# Reviewing a minibinder against a Lactococcus petauri endonuclease

The target is an endonuclease from Lactococcus petauri, possibly a single domain of it.

Target sequence: MTQETWKKLDYYTSEKINCKIVGHFEVSNFGGCRYKNNNGVYRYIKPQVTSSEPRPRIDFLRSGVSWGDGKRHYVFLKRLVALAFIDNPDGLRNVGQYDKEPGNVNVDNLYWKN

The site is mostly loops, with some strand and helix. It mixes basic target residues such as Lys16, Arg62, Arg72, Lys78 and Arg79 with the aromatic Phe60, Tyr74 and Phe76.

Starting binder, 83 residues: QTKRELFIEVLKKDADWQEDDYGNYGALFNDITDAERLAIEREISRILGVEVKLIKLPEPQPDDPNTRDYHLLINLDEALAQQ

Predicted starting complex, target first:
């Protein structure tokens, strides 16, 4: 049984965004997102969800992340997970999903693709 | 230039976007004006031959009234088949 693990993510990179994440931001292998404050206490960020029935669903963060450029950025949850957990030495642009359940952002379901 | 290529060029210009193995495209258009939204909708609709609307993000939230961010979620193969 896979345990939830957390990694600090310092940068968000995509075609339009190349931006430092300010503070101690972590992403889990299950798609959790949280900040650790100066007292060591975690604040969990709830992703927003939008979907058209029957599909597809997009999980994203609109707020709760502090960006180094001082702007608001809306970011895909699956890309946060992939950036945190999956090496991308070939610089592939997209994040694919092995099973086609759109809300399944577990790292085991994700891979980098063209 | 194919319709897929034209569609992707629109996304490259204005969005942070991704695709999956099944022809689904998700795109986030951050901080665009109403004029830009309408122009993007018209261009994508023209390319695909079907009416396409961008959905305002976030869906209404009581604590953030001034959002100008939009998303598009579309299966390209299904959209093209509707022509």
């Amino acid at each position: 049984m896979t345990q939830e693990t957390w990694k600090k993510l310092d940068y968000y990179t995509s075609e339009k965004i190349n931006c430092k994440i300010v503070g101690h931001f972590e992403v889990s292998n299950f798609g959790g997102c949280r900040y650790k404050n100066n007292n060591g206490v975690y604040r969990y960020i709830k992703p927003q969800v939008t979907s058209s029935e029957p599909r597809p669903r997009i999980d994203f963060l609109r707020s709760g992340v502090s960006w180094g450029d001082g702007k608001r950025h809306y970011v895909f949850l699956k890309r946060l997970v992939a950036l945190a957990f999956i090496d991308n030495p070939d610089g592939l642009r997209n994040v694919g999903q092995y099973d086609k359940e759109p809300g399944n952002v577990n790292v085991d379901n994700l891979y980098w693709k063209n | 230039q194919t319709k897929r290529e034209l569609f992707i060029e629109v996304l490259k210009k204005d969005a942070d976007w991704q695709e999956d193995d099944y022809g689904n495209y998700g795109a986030l258009f951050n901080d665009i004006t109403d004029a830009e939204r309408l122009a993007i909708e018209r261009e994508i609709s023209r390319i695909l031959g079907v009416e396409v609307k961008l959905i305002k993000l976030p869906e209404p939230q009581p604590d953030d009234p001034n959002t100008r961010d939009y998303h598009l979620l579309i299966n390209l193969d299904e959209a093209l088949a509707q022509q």

All structures and binding effects here are computed, not measured. Replacements are always in the binder, which starts without a reliable placement on the target.

## Design 1: Ala27Arg/Leu72Val

Ala27 in the second strand and Leu72 in the third have no assignable contacts. Against the target, this variant is predicted to perform worse than the starting design. It too lacks a dependable pose, so contacts cannot explain the decline.

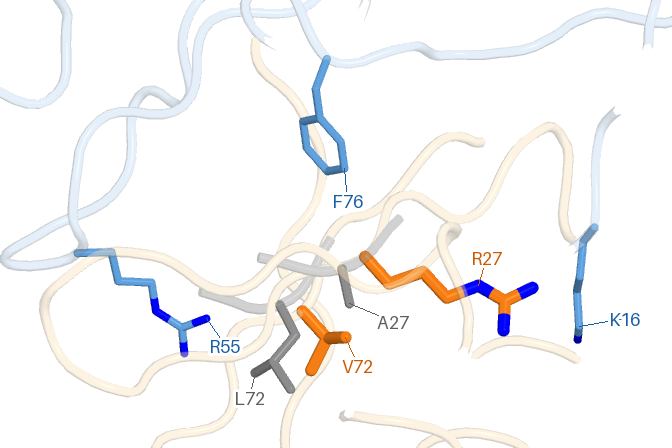
Ala27Arg/Leu72Val near target Lys16, Arg55 and Phe76, with old side chains gray, new ones orange and target residues blue. Each close-up shows one of several predicted models, with close polar atoms joined by dashes; some don't hold up in repeat predictions, and the text doesn't count them.

## Design 2: Gln18Glu/Asp21Ser

Both replacements fall in the first strand, where neither old residue has known partners. In summary, the prediction is a neutral change. Placement remains uncertain, and the starting design stays.

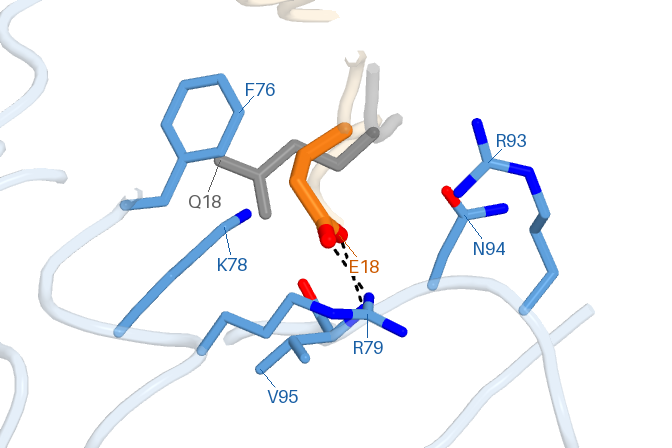
Gln18Glu near target Phe76, Lys78, Arg79 and Val95.

## Design 3: Leu73Ser

Leu73, in the third strand, likewise has no established contact. Its replacement seems to help predicted binding greatly and is carried forward. The binder now docks convincingly, with Ser73 hydrogen-bonding to the backbone of target Pro56. A small polar residue may fit where leucine is too bulky.

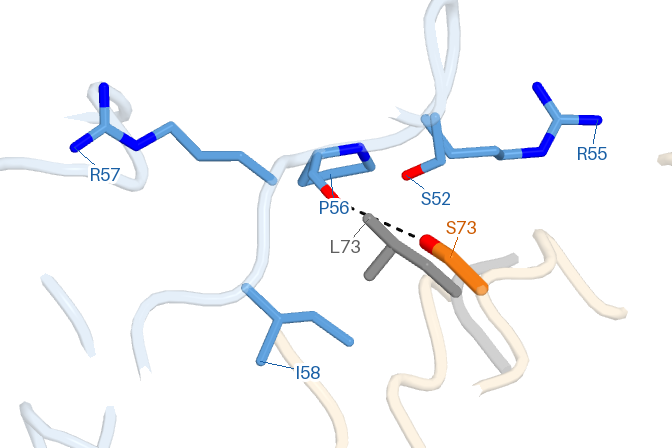
Leu73Ser near target Arg55, Pro56 and Ile58.

## Design 4: Gln18Glu/Asp31His

Gln18 rests against target Phe76 and Lys78, while Asp31, in the second strand, has no lasting partner. The modelled complex is likely tighter than with the best design so far, and both replacements stay.

Glu18 keeps that packing, forms a salt bridge with target Arg79 and hydrogen-bonds to the target's Val95 backbone. His31 bonds to the backbone of target Arg72. Either could contribute.

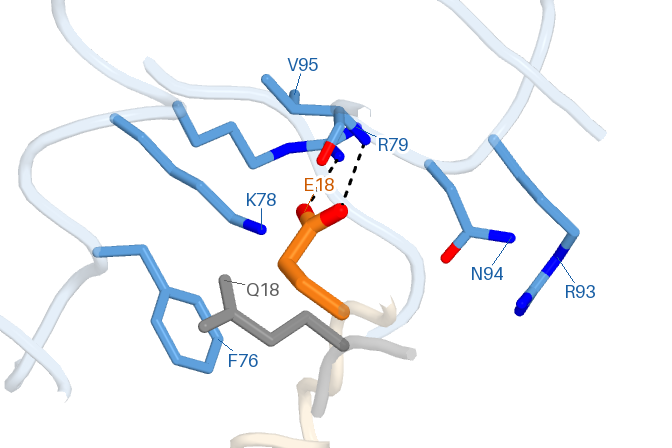
Gln18Glu near target Phe76, Lys78, Arg79 and Val95.

## Design 5: Glu59Tyr

Loop residue Glu59 lies against target Arg62 and forms a salt bridge with it. The variant is predicted to perform worse than the best design so far. Tyrosine preserves the packing but loses the charge pairing, which probably matters here.

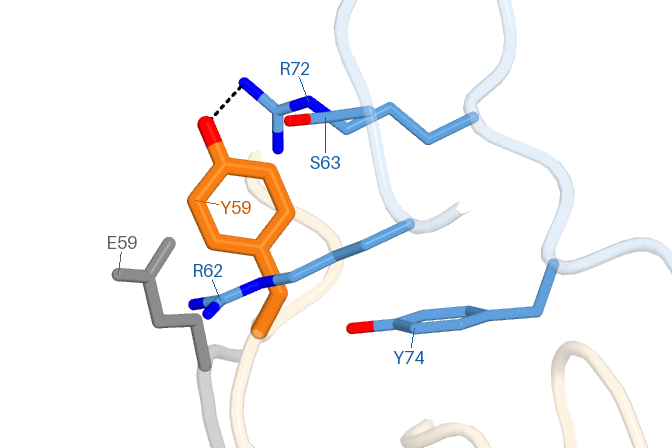
Glu59Tyr near target Arg62 and Arg72.

## Design 6: Lys13Ile/Glu18Arg

Lys13, in the first helix, bonds through its backbone to target Lys16; Glu18 engages target Phe76, Lys78, Arg79 and Val95. The computed result is a large setback. No trustworthy pose remains. Arginine beside target Lys78 and Arg79 plausibly causes repulsion, though Lys13Ile may share responsibility.

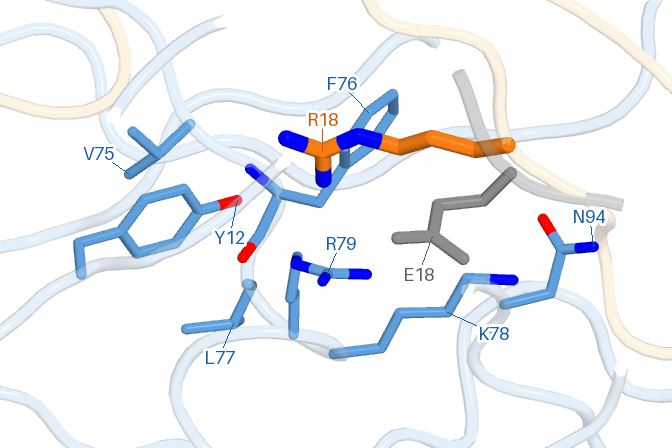
Glu18Arg, laid onto the earlier design's pose, near target Phe76, Lys78 and Arg79.

## Design 7: Asp16Met/Trp17Tyr

In the first strand, Asp16 hydrogen-bonds to target Ser14 and the Lys16 backbone, and Trp17 leans on target Arg93. The pair seems to hurt predicted binding badly.

Met16 touches a broad patch, including target Tyr12, Ile17 and Phe76, but loses the hydrogen bonds. Tyr17 still meets Arg93, while binder Glu19 loses its salt bridge to target Lys113. Extra packing apparently cannot make up for the polar contacts.

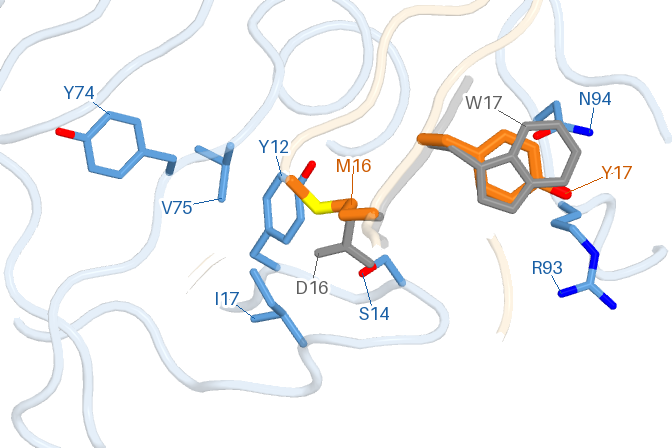
Asp16Met/Trp17Tyr near target Tyr12, Ser14, Ile17 and Arg93.

## Design 8: Ala15Tyr/Leu28Phe

Loop residue Ala15 grazes target Lys16, and Leu28, in the second strand, sits against target Tyr74, Val75 and Phe76. The modelled complex is likely much looser than with the best design so far.

Tyr15 gains nothing, while Phe28 trades target Val75 for Phe60, which binder Leu57 no longer touches. Crowding is possible, but neither replacement can be singled out.

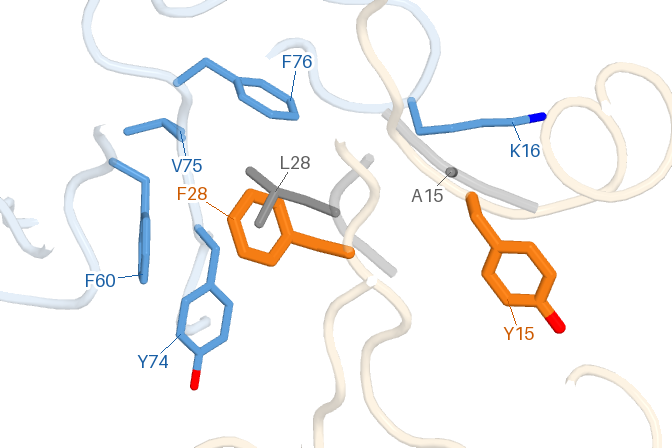
Ala15Tyr/Leu28Phe near target Lys16, Phe60, Tyr74 and Phe76.

## Design 9: Tyr22Phe/Leu57Phe

Both positions are in loops. Tyr22 lies along target Tyr98, Asp99 and Lys100, bonding to the Tyr98 backbone; Leu57 contacts target Phe60 and Tyr74. The variant is expected to perform worse than the best design so far. Packing partners are unchanged, so the missing hydroxyl bond at 22 or added bulk at 57 may be responsible.

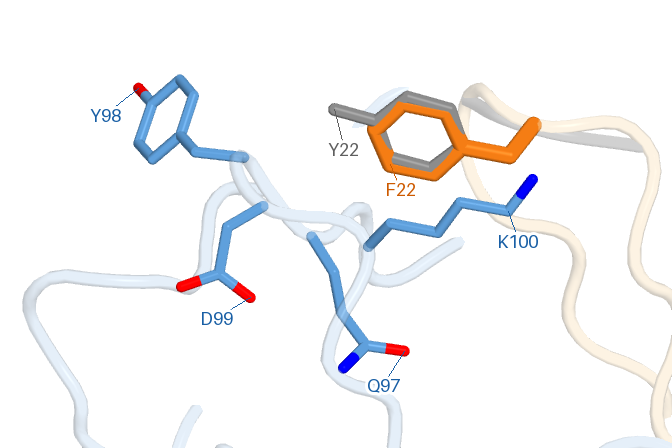
Tyr22Phe near target Tyr98, Asp99 and Lys100.

## Design 10: Glu59Asp/His71Val

Glu59 pairs with target Arg62, and His71, in the third strand, touches target Thr50. In summary, this is a predicted improvement, and both replacements are kept.

Asp59 forms its salt bridge with target Arg72 instead, and Val71 retains Thr50. Binder Asn30 also gains packing on target Tyr74. Shorter side chains may let this region settle closer, though their contributions are inseparable.

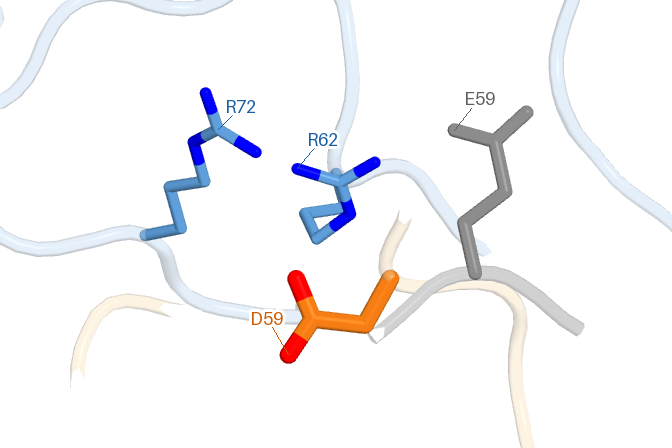
Glu59Asp near target Arg62 and Arg72.

## Design 11: Asp21Trp

Asp21 hydrogen-bonds to target Tyr111 and pairs with target Lys113. The replacement seems to help predicted binding and is carried forward.

Trp21 gives up those contacts to lie against target Gln97 and Lys100. Binder Asp20 gains a salt bridge to target Lys78 and a backbone-to-backbone bond with Gln97, while binder Tyr22 loses its hydrogen bond. The broad indole ring probably helps seat the first strand.

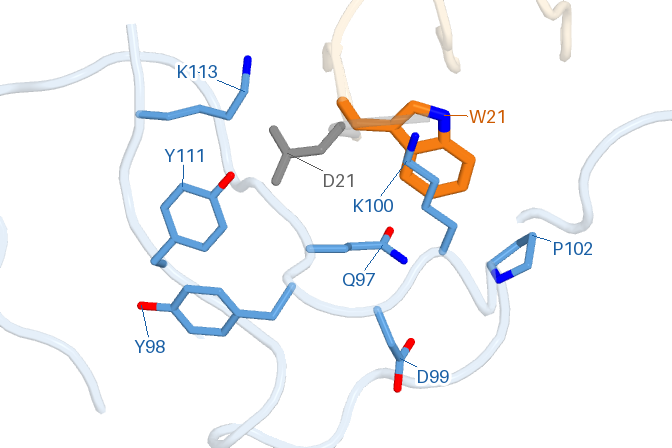
Asp21Trp near target Gln97, Lys100, Tyr111 and Lys113.

## Design 12: Leu28Phe

Leu28 still covers target Tyr74, Val75 and Phe76. The modelled complex is likely no different in strength from that of the best design so far, so leucine stays.

Phe28 adds target Phe60, but binder Asn30, His31 and Pro58 lose hydrogen bonds, perhaps cancelling the gain. This casts suspicion on Ala15Tyr in design 8, although the surrounding sequence has since changed.

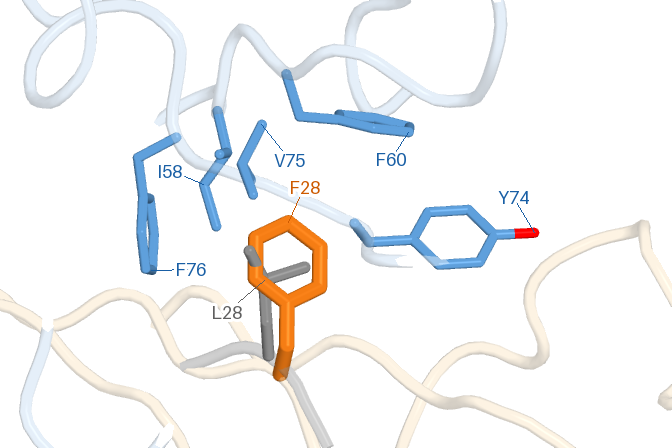
Leu28Phe near target Phe60, Tyr74, Val75 and Phe76.

## Design 13: Leu57Ile

Leu57 nestles against target Phe60 and Tyr74. The variant is predicted to perform far worse than the best design so far.

Isoleucine keeps both partners, yet binder Asn30 and Asp20 lose bonds to the target backbone. Branching nearer the main chain may shift the binder's seating, though the local contacts do not explain so large an effect.

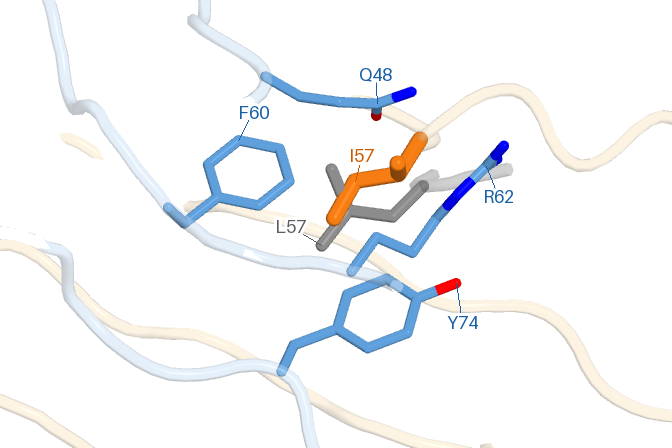
Leu57Ile near target Phe60 and Tyr74.

## Design 14: Asp16Tyr/Asp59Asn

Asp16 bonds to target Ser14 and touches Lys16; Asp59, in the current model, pairs with target Arg62. The prediction amounts to a major setback. The binder loses its defined placement. Removing negative charge opposite a basic surface is a plausible cause, consistent with designs 5 and 7, but neither replacement is isolated.

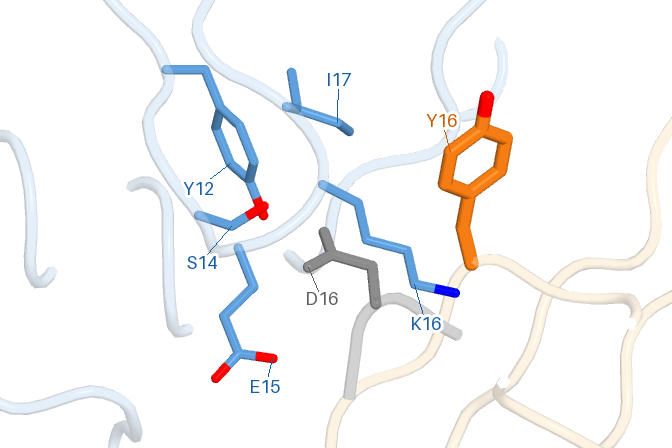
Asp16Tyr near target Tyr12, Ser14 and Lys16.

## Design 15: Trp17Ile/Leu57Ile

Trp17 holds target Arg93 through packing and a backbone hydrogen bond, and Leu57 meets target Phe60 and Tyr74. Together the replacements seem to hurt predicted binding severely.

Ile17 loses Arg93 and only brushes target Phe76 and Asn94; Ile57 adds target Arg62. Since Leu57Ile alone is very damaging, the cost of Trp17Ile remains unclear.

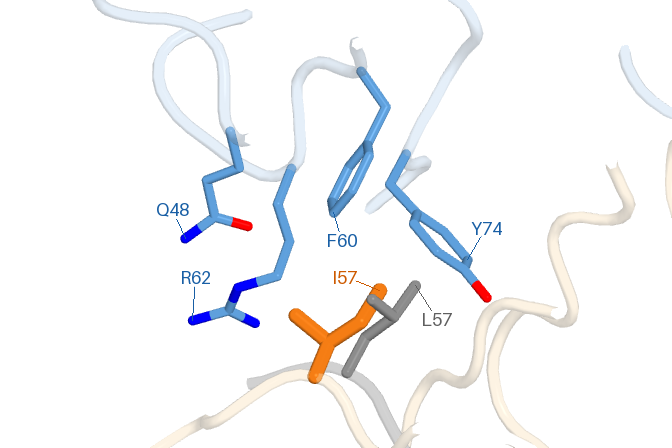
Leu57Ile near target Phe60, Arg62 and Tyr74.

## Design 16: His31Gln

His31 hydrogen-bonds to the backbone of target Arg72. The modelled complex is likely much looser than with the best design so far.

Gln31 finds no stable partner, and binder Asp20 loses its salt bridge to target Lys78. Histidine's rigid ring probably positions a donor that flexible glutamine does not hold in place and the original aspartate lacks.

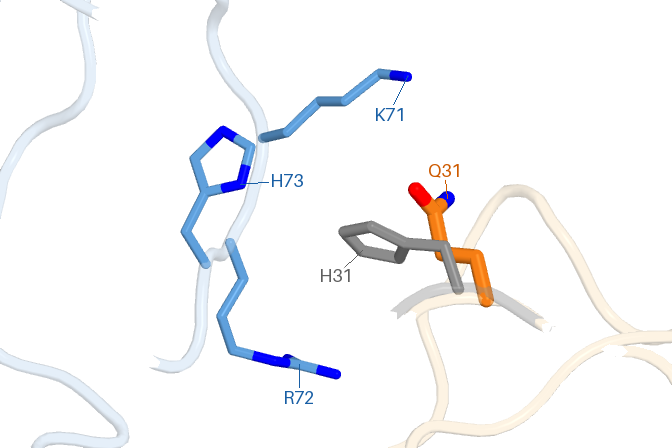
His31Gln near target Lys71, Arg72 and His73.

## Design 17: Trp21His/Gly26Ala

Trp21 rests on target Gln97 and Lys100, while Gly26, in the second strand, skims target Ile58 and Phe76. The variant is expected to perform much worse than the best design so far.

His21 turns to target Tyr111, and binder Asp20 loses its hold on target Lys78 and Gln97, reversing gains from design 11. Ala26 packs against Ile58 and Phe76, and its methyl group could also be a wedge.

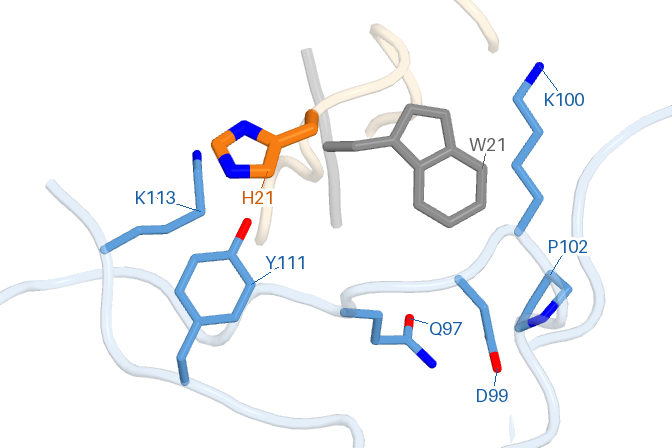
Trp21His near target Gln97, Lys100 and Tyr111.

## Design 18: Lys12Ser/Trp21Tyr

Lys12, in the first helix, bonds through its backbone to target Lys16, and Trp21 spans target Gln97 and Lys100. In summary, the prediction is a large setback.

Ser12 keeps the backbone bond, but Tyr21 scarcely reaches Gln97, and binder Glu19 and Asp20 lose backbone bonds. The smaller ring is the likelier cause, although Lys12Ser is not excluded.

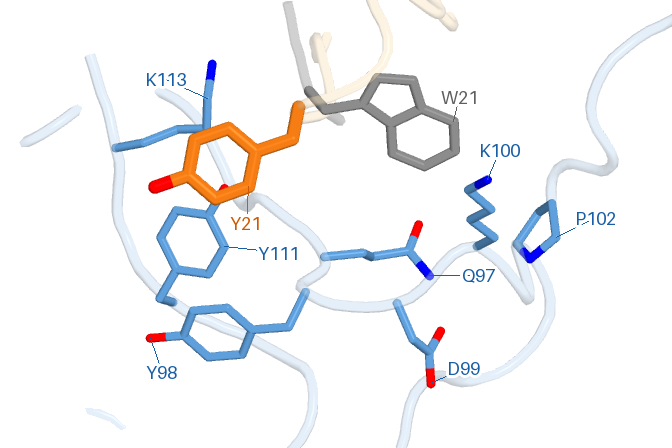
Trp21Tyr near target Gln97 and Lys100.

## The best design and what the target wants

Design 11 is the best overall, carrying Gln18Glu/Asp21Trp/Asp31His/Glu59Asp/His71Val/Leu73Ser. It has a confidently modelled interface and is predicted to bind far better than the start.

Final sequence: QTKRELFIEVLKKDADWEEDWYGNYGALFNHITDAERLAIEREISRILGVEVKLIKLPDPQPDDPNTRDYVLSINLDEALAQQ

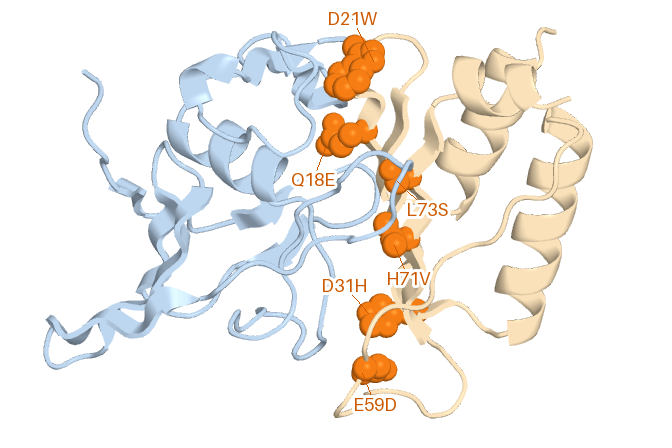
The final complex, with the target pale blue, the binder pale orange and side chains that differ from the start as orange spheres.

The predictions favor an acidic first strand, with binder Asp16 bonding to target Ser14 and Glu18, Glu19 and Asp20 pairing with target Arg79, Lys113 and Lys78, respectively. They also favor an acid at binder position 59, near target Arg62 and Arg72. Binder Trp17 and Trp21 supply broad rings against target Arg93 and Gln97/Lys100, although only position 21 is tested alone.

Around target Phe60, Tyr74 and Phe76, the models prefer leucine at binder position 57 and accept leucine or phenylalanine at 28. They favor histidine at binder position 31 for the target's Arg72 backbone, and a small serine at 73, near target Pro56 and Ile58.

The clearest things to avoid are isoleucine at 57, glutamine at 31, tyrosine at 59 and a return to leucine at 73. Paired replacements also argue against positive charge at 18, hydrophobic bulk at 16 and smaller rings at 21. Added packing is not expected to pay on its own when it displaces the hydrogen bonds that seat the binder's strands.